The starting design was an 86-residue minibinder set against a DUF6950 family protein from an unclassified Mesorhizobium. The target sequence may represent one domain of that protein.

Target sequence: MKAAPDLLDEYLSCEQTTAFSWSESDCILFMAGWVKRVNGVDFGAPWRGLYRSKDESKALLESLGGLVPLIVECLGPPRMGSRPVRGDVGVLQSDDWTFCMIFDGDFWAMRDHPIGVRTLRIGVDCVWSVGVSR

Starting binder sequence: QSKIEERMSLADKNKNIVKHVEYEADNGIVKSVRVFDANGVPDPEATGKAREALEEFYVGRKPETPAEKIKVIDKAHAVLTRKLVN

The predicted pose of the binder on its target:
Amino acid sequence: MKAAPDLLDEYLSCEQTTAFSWSESDCILFMAGWVKRVNGVDFGAPWRGLYRSKDESKALLESLGGLVPLIVECLGPPRMGSRPVRGDVGVLQSDDWTFCMIFDGDFWAMRDHPIGVRTLRIGVDCVWSVGVSR
Amino acid sequence: QSKIEERMSLADKNKNIVKHVEYEADNGIVKSVRVFDANGVPDPEATGKAREALEEFYVGRKPETPAEKIKVIDKAHAVLTRKLVN
């Protein structure tokens, strides 16, 4: 179905010109910004503005009980094994970082460095619906 | 099994986007590469350079898990930046 630009199109288009910045527009806050845009609740609020590096962000997240619990508090439990739908968010955990993504209907989108959004086809560990999708 | 499909942007030192790259690699074999300038116009010279760089880069690289794939595409991004922006 081909439709007029929706909320996600507008969000991702704006993010294409947004530079990477710790605690403002990084990997986690890219996804948190979308959730806030859709349902008005910012799971990144305890996090936003409080760190300036990767190491500081990891320490802060640990003190808050971890990223996934913060997302669960906002969005409820994740779906496992089901296919994502446009506007869903997802996380992929690796040894040294948790990658945060938004599904655009075909690709997973994530924050790029030093600027913009990159998209890739990849499996993720957890998926959540974000309120009302368009 | 080891399939990479990615769309990315390359930026200069001032964080200006100068190229857009789309590529696919399958089990270490580069299947397609398309490079565009900042305005979205196809850039054949840059596409040729990107294909050569990615073919060399992917020799012996067959990432299978999602975590492995992200690490590999980050390195590929750096290679492309070096070849196409510098």

Every structure and every outcome described here was computed, not measured.

The binder's first strand ran alongside a target strand, with backbone hydrogen bonds from binder Glu5 and Arg7 to target Arg121 and Thr119. Its second helix set Pro66 and Ile70 against a hydrophobic patch formed by the target's Leu92, Phe99 and Ile122. Acidic binder residues met target arginines, Glu5 pairing with Arg121, and Glu6 and Asp74 with Arg118. Binder Ala11, Lys15 and Ile17 rested against the target loop containing Pro114 and Ile115.

All substitutions were in the binder, and residue numbers above 86 always belong to the target. Each trial was built on and compared with the current lead, initially the starting design.

## Trial 1: Ser9Gln and Pro66Gln

Our model estimated that Ser9Gln with Pro66Gln diminished binding. Ser9 had only grazed the target's Gln16 and Asp112, whereas Pro66 had nestled against Leu92, Ile122 and Gly123. The variant could not be placed reliably, so its contacts were unknown. Trading a compact nonpolar ring for a flexible polar side chain may have suited that patch poorly.

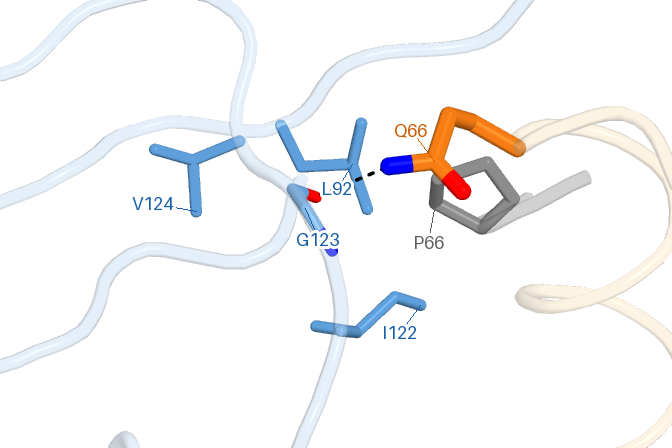
Pro66Gln beside target Leu92, Ile122, Gly123 and Val124, with the old side chain gray, the new one orange and target residues blue. Throughout, dashed lines are the polar contacts of just the one model drawn; the text follows the consensus of the predictions, so the two can differ.

## Trial 2: Arg7Leu and Ile73Phe

For Arg7Leu with Ile73Phe, the predicted binding verdict was strongly unfavorable. Arg7 had lain against target Phe107, and Ile73 had lightly touched Arg118 and Leu120. No dependable pose emerged. Arginine can lay its flat, charged tip over an aromatic ring, which leucine cannot imitate, though the bulkier Phe73 could also have been responsible.

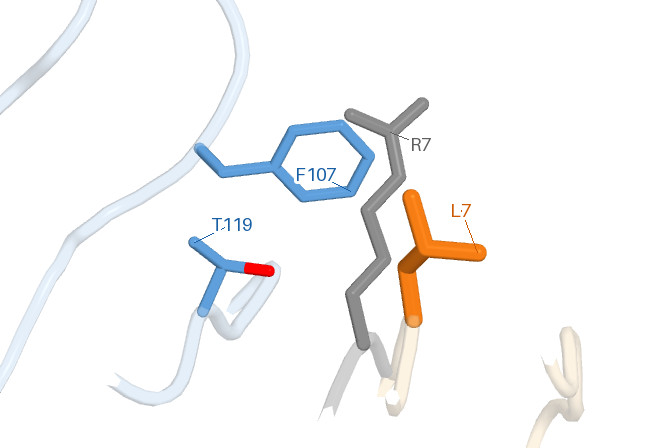
Arg7Leu near target Phe107 and Thr119.

## Trial 3: Arg7Tyr and Ala67Leu

The Arg7Tyr and Ala67Leu variant was dropped, as it was predicted to bind much worse. Tyrosine might seem a natural partner for target Phe107, but the complex became too uncertain to show any pairing. Ala67 had just reached the target's Leu92 and Ser94, where leucine may have needed more room.

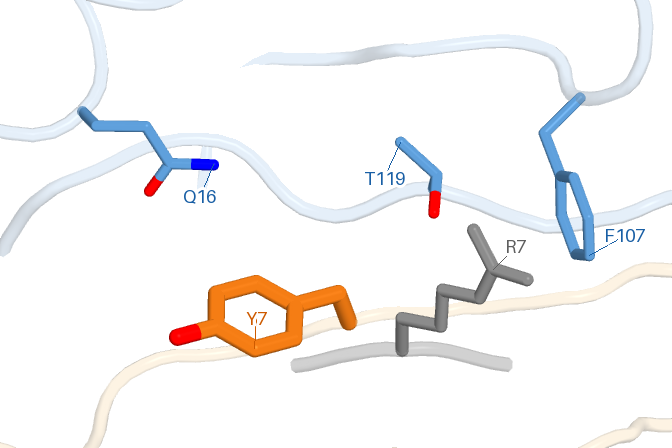
Arg7Tyr, overlaid on the lead's pose, near target Gln16, Phe107 and Thr119.

## Trial 4: Arg7Tyr, Lys15Gln and Pro66Ile

The model estimated that Arg7Tyr, Lys15Gln and Pro66Ile together sharply diminished binding. The original side chains had leaned on target Phe107, Pro114 and the Leu92 patch, respectively, and the variant had no trustworthy placement. Isoleucine kept position 66 nonpolar but changed its shape and freed a backbone that proline had restrained. Its effect could not be separated from the others.

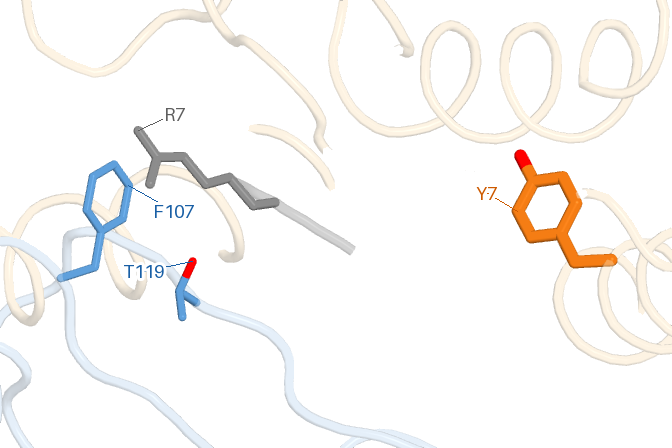
Arg7Tyr, overlaid on the lead's pose, near target Phe107 and Thr119.

## Trial 5: Lys15Gly and Ile70Glu

Looking at Lys15Gly with Ile70Glu, the computed binding verdict was strongly unfavorable, and the pose was unresolved. Ile70 had sat among the target's Leu92, Phe99 and Ile122. Burying a carboxylate there would mean stripping away its water, a plausible reason for the loss. Glycine also removed the side chain that had met target Pro114.

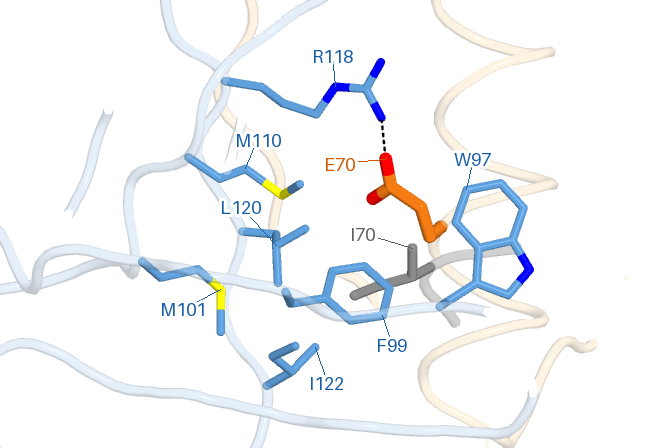
Ile70Glu among target Trp97, Phe99, Met101, Met110, Arg118, Leu120 and Ile122.

## Trial 6: Met8Lys, Ile17Asn and Pro66Tyr

The variant carrying Met8Lys, Ile17Asn and Pro66Tyr was discarded, with far weaker predicted binding and no credible pose. Met8 had skimmed target Asp112 and Arg118, and Ile17 had made a hydrophobic contact with Ile115 that asparagine would be unlikely to match. Tyrosine may also have been too large for Pro66's place beside Gly123.

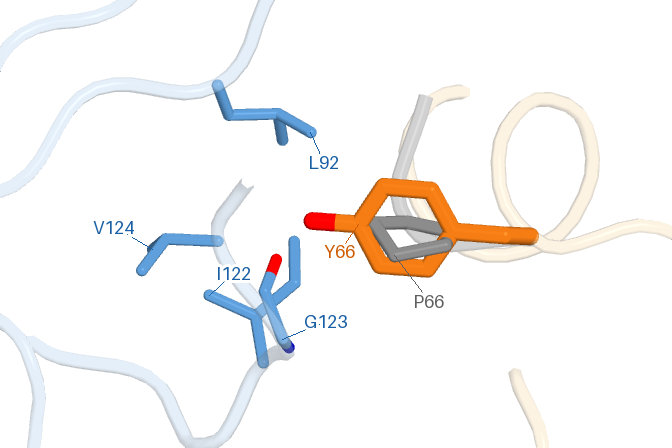
Pro66Tyr, overlaid on the lead's pose, near target Leu92, Ile122, Gly123 and Val124.

## Trial 7: Pro66Lys and His77Ser

Our model estimated that Pro66Lys with His77Ser greatly reduced binding. Lysine brought a charge to proline's largely nonpolar site, while serine shortened a residue that had only just reached target Asp112 and His113. Either could have mattered, and the binder's position was too doubtful to say which.

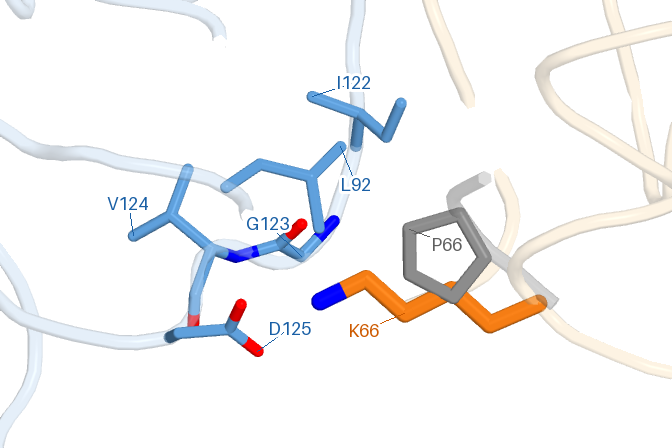
Pro66Lys, overlaid on the lead's pose, near target Leu92, Ile122, Gly123, Val124 and Asp125.

## Trial 8: Arg7Glu, Pro66Trp and Ala67Thr

For Arg7Glu, Pro66Trp and Ala67Thr, the modelled binding verdict was heavily unfavorable, again without a reliable pose. Glutamate reversed the charge beside target Phe107, and an aromatic face generally favors cations. The other substitutions enlarged neighboring residues over target Leu92, possibly crowding the helix away.

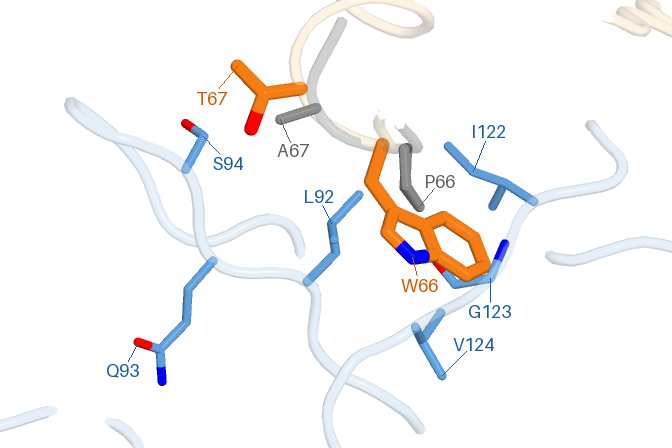
Pro66Trp and Ala67Thr, overlaid on the lead's pose, near target Leu92, Gln93, Ser94, Ile122, Gly123 and Val124.

## Trial 9: Arg7Leu and Ile73Asp

The Arg7Leu and Ile73Asp variant was set aside, as it was expected to bind worse. Aspartate might have complemented target Arg118, but it would also have been near the nonpolar Leu120, and no firm pose settled the matter. Every variant lacking Arg7 had lost ground, suggesting that its contact with Phe107 mattered, although it was never changed alone.

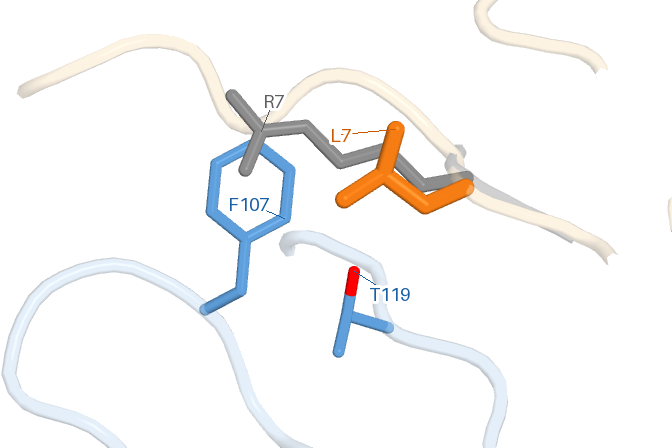
Arg7Leu, overlaid on the lead's pose, near target Phe107 and Thr119.

## Trial 10: Ala11Val and Lys71Arg

The model estimated that Ala11Val with Lys71Arg diminished binding. Valine kept alanine's contact with target Pro114. Lys71 had brushed Asp95, whereas arginine brushed Ser94, and binder Ala67 settled against Ser94 as well. These small changes did not explain the decline.

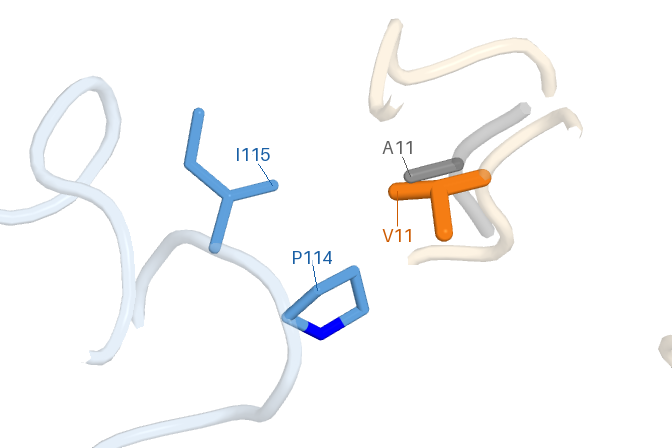
Ala11Val beside target Pro114 and Ile115.

## Trial 11: Ala67Asp, Ile70Leu and Asp74Arg

Looking at Ala67Asp, Ile70Leu and Asp74Arg, the predicted binding verdict was neutral, and the starting design remained the current lead. Leu70 preserved isoleucine's contacts with target Leu92, Phe99 and Ile122. Asp67 formed hydrogen bonds to Ser94 and the backbone of Asp95, but also approached Asp95's negative charge. Position 74 exchanged its salt bridge with Arg118 for one with Asp96.

Elsewhere, binder Glu5, Glu6 and His77 gained contact with target Phe107, Leu120 and Arg118, respectively. Gains and costs may have canceled, with position 74 apparently able to find a partner for either charge.

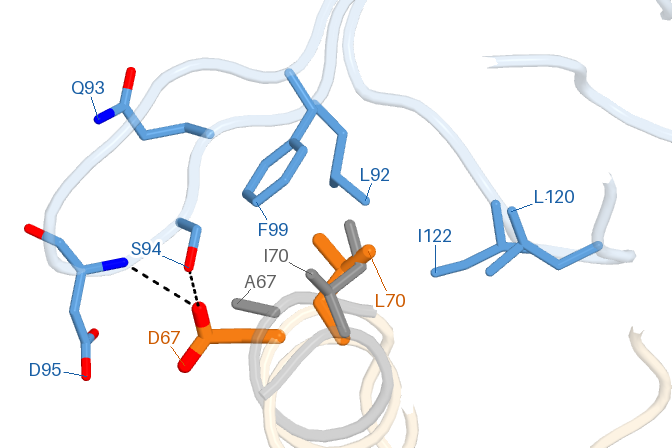
Ile70Leu and Ala67Asp near target Leu92, Gln93, Ser94, Asp95, Phe99, Leu120 and Ile122.

## Trial 12: Ser9Ala and Asp74Ser

The Ser9Ala and Asp74Ser variant was dropped, with much poorer predicted binding and an uncertain pose. Alanine removed a hydroxyl near the target's Gln16 and Asp112. Serine could neither keep Asp74's salt bridge with Arg118 nor form an alternative, so an uncharged position 74 was a plausible cause.

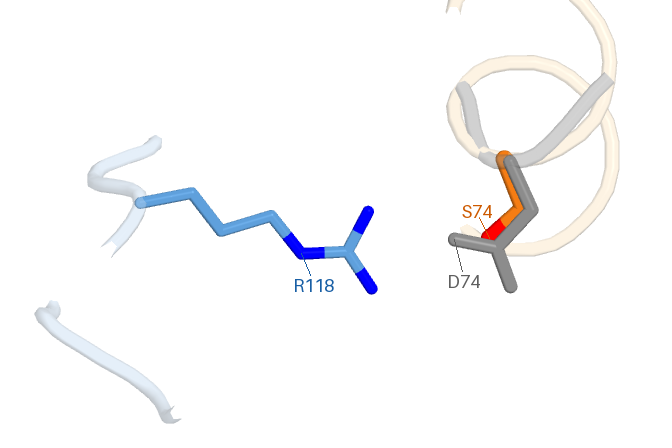
Asp74Ser, overlaid on the lead's pose, near target Arg118.

## Trial 13: Glu6Ala and Asn16Lys

Our model estimated that Glu6Ala with Asn16Lys greatly boosted binding, and both were carried forward in the current lead. Alanine gave up the salt bridge with target Arg118 and only lightly touched Thr119 and Leu120. Binder position 16 had no steady target contact before or after, while binder Ile73 came to rest against Arg118.

Perhaps removing glutamate let the helix settle closer, with Asp74 still pairing with Arg118. An indirect effect of Lys16 was also possible. A salt bridge in a model is evidently not always worth preserving.

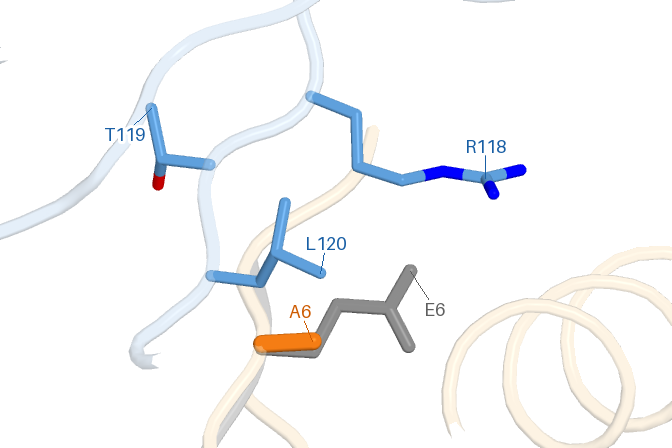
Glu6Ala near target Arg118, Thr119 and Leu120.

## Trial 14: Glu5Gln, Ala6Ser and Ile70Phe

For Glu5Gln, Ala6Ser and Ile70Phe, the computed binding verdict was strongly unfavorable. Gln5 stayed against target Arg121 and kept the backbone hydrogen bond, but the salt bridge became a plain hydrogen bond. Ser6 added a hydrogen bond to the backbone of Thr119.

Ile70 in the current lead touched target Phe99, Leu120 and Ile122, whereas phenylalanine touched Phe99 and Met110. Binder Ile73 also lost its hold on Arg118. Weaker charge pairing and an ill-fitting ring may both have contributed.

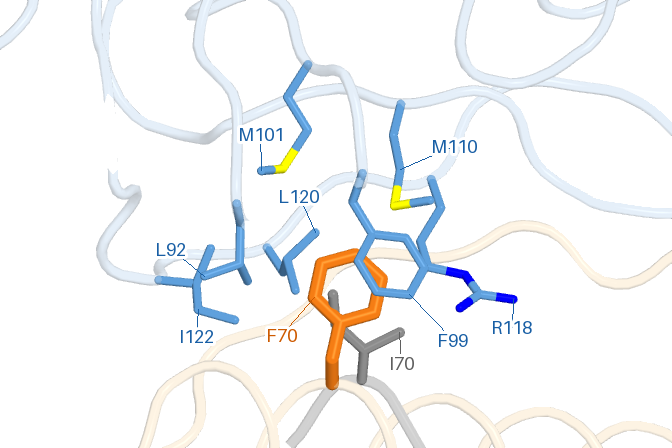
Ile70Phe among target Leu92, Phe99, Met101, Met110, Arg118, Leu120 and Ile122.

## Trial 15: Ala6Gly and Asp74Gln

The Ala6Gly and Asp74Gln variant was rejected, as it was predicted to bind far worse. Gly6 merely grazed target Thr119, and Gln74 replaced the Arg118 salt bridge with glancing contacts to His113 and Arg118.

The binder shifted. Its Thr65 gained a hydrogen bond to target Asp95 and its Pro66 met Ser94, but Glu5 and Lys15 no longer nestled against Arg121 and Pro114. Arg7 still bonded to Thr119, though no longer backbone to backbone. Losing the charged anchor, together with glycine's flexibility, may have loosened the strand pairing.

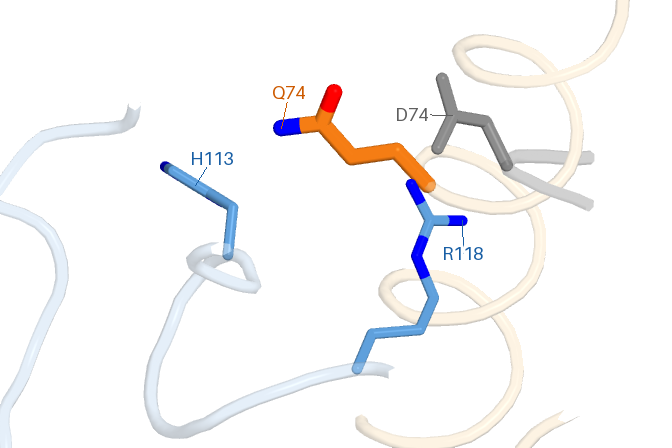
Asp74Gln near target His113 and Arg118.

## Trial 16: Glu5Arg, Lys15Phe and Pro66Glu

The model estimated that Glu5Arg, Lys15Phe and Pro66Glu together severely diminished binding, leaving no convincing pose. Arg5 put a positive charge where glutamate had paired with target Arg121, probably causing repulsion. Glu66 brought a charge to Leu92 and Ile122, and Phe15 replaced a flexible chain beside Pro114 with a rigid ring.

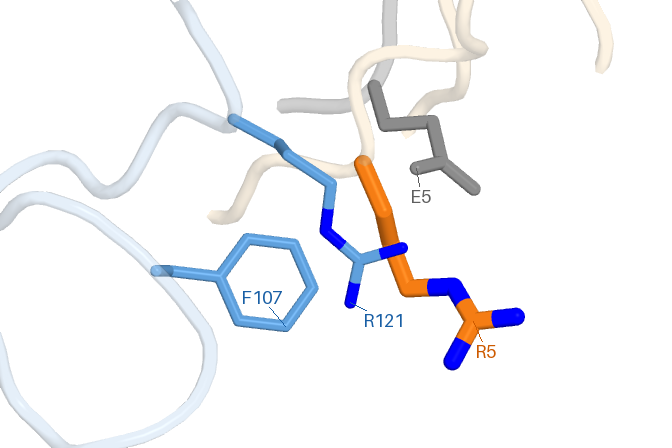
Glu5Arg near target Phe107 and Arg121.

## Trial 17: Ile17Leu, Val72Thr and His77Lys

Looking at Ile17Leu, Val72Thr and His77Lys, the predicted binding verdict was favorable, and all three joined the current lead. His77 had only skirted target Asp112, His113 and Arg118, but lysine formed a salt bridge with Asp112 and a hydrogen bond to the backbone of His113. Its reach and charge offered the likeliest explanation, though it was not tested alone.

Leu17 kept contact with the target's Gln16 but left Ile115, and position 72 stayed clear of the target. Binder Pro66 regained contact with Gly123, while Ile73 moved off Arg118.

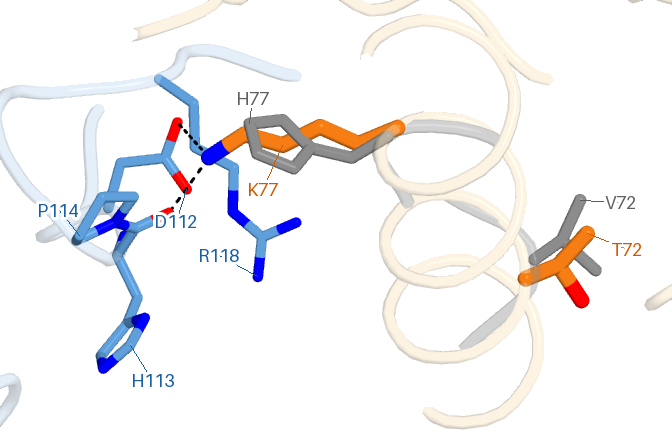
His77Lys and Val72Thr, with target Asp112, His113, Pro114 and Arg118.

## The resulting design

The best design overall came from trial 17 and carried Glu6Ala, Asn16Lys, Ile17Leu, Val72Thr and His77Lys. It had a confidently modelled interface and was predicted to bind far better than the start.

Final binder sequence: QSKIEARMSLADKNKKLVKHVEYEADNGIVKSVRVFDANGVPDPEATGKAREALEEFYVGRKPETPAEKIKTIDKAKAVLTRKLVN

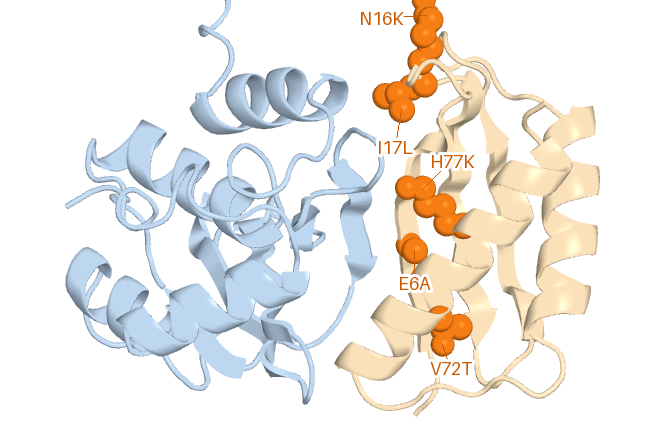
The final complex, with the target pale blue, the binder pale orange and side chains that differ from the start as orange spheres.

## What the target wanted from a binder

Because substitutions always came in groups, preferences at single positions remained inferences. On the binder's strand, the predictions favored intact backbone pairing, an acidic Glu5 facing target Arg121, a small Ala6, and Arg7 against Phe107. Binder Ser9 and Leu17 added a hydrogen bond and a nonpolar contact, respectively, with the target's Gln16.

On the helix, they favored compact Pro66 against target Leu92, Ile122 and Gly123, and a branched aliphatic residue at position 70 against Phe99 and Ile122, with Ile73 beside Leu120. Around this hydrophobic center, charges were matched: binder Lys71 with target Asp96, Asp74 with Arg118, and Lys77 with Asp112.

The predictions argued against replacing Arg7 or Pro66, removing the acid at position 5, putting a charge or an aromatic ring at position 70, and leaving position 74 uncharged.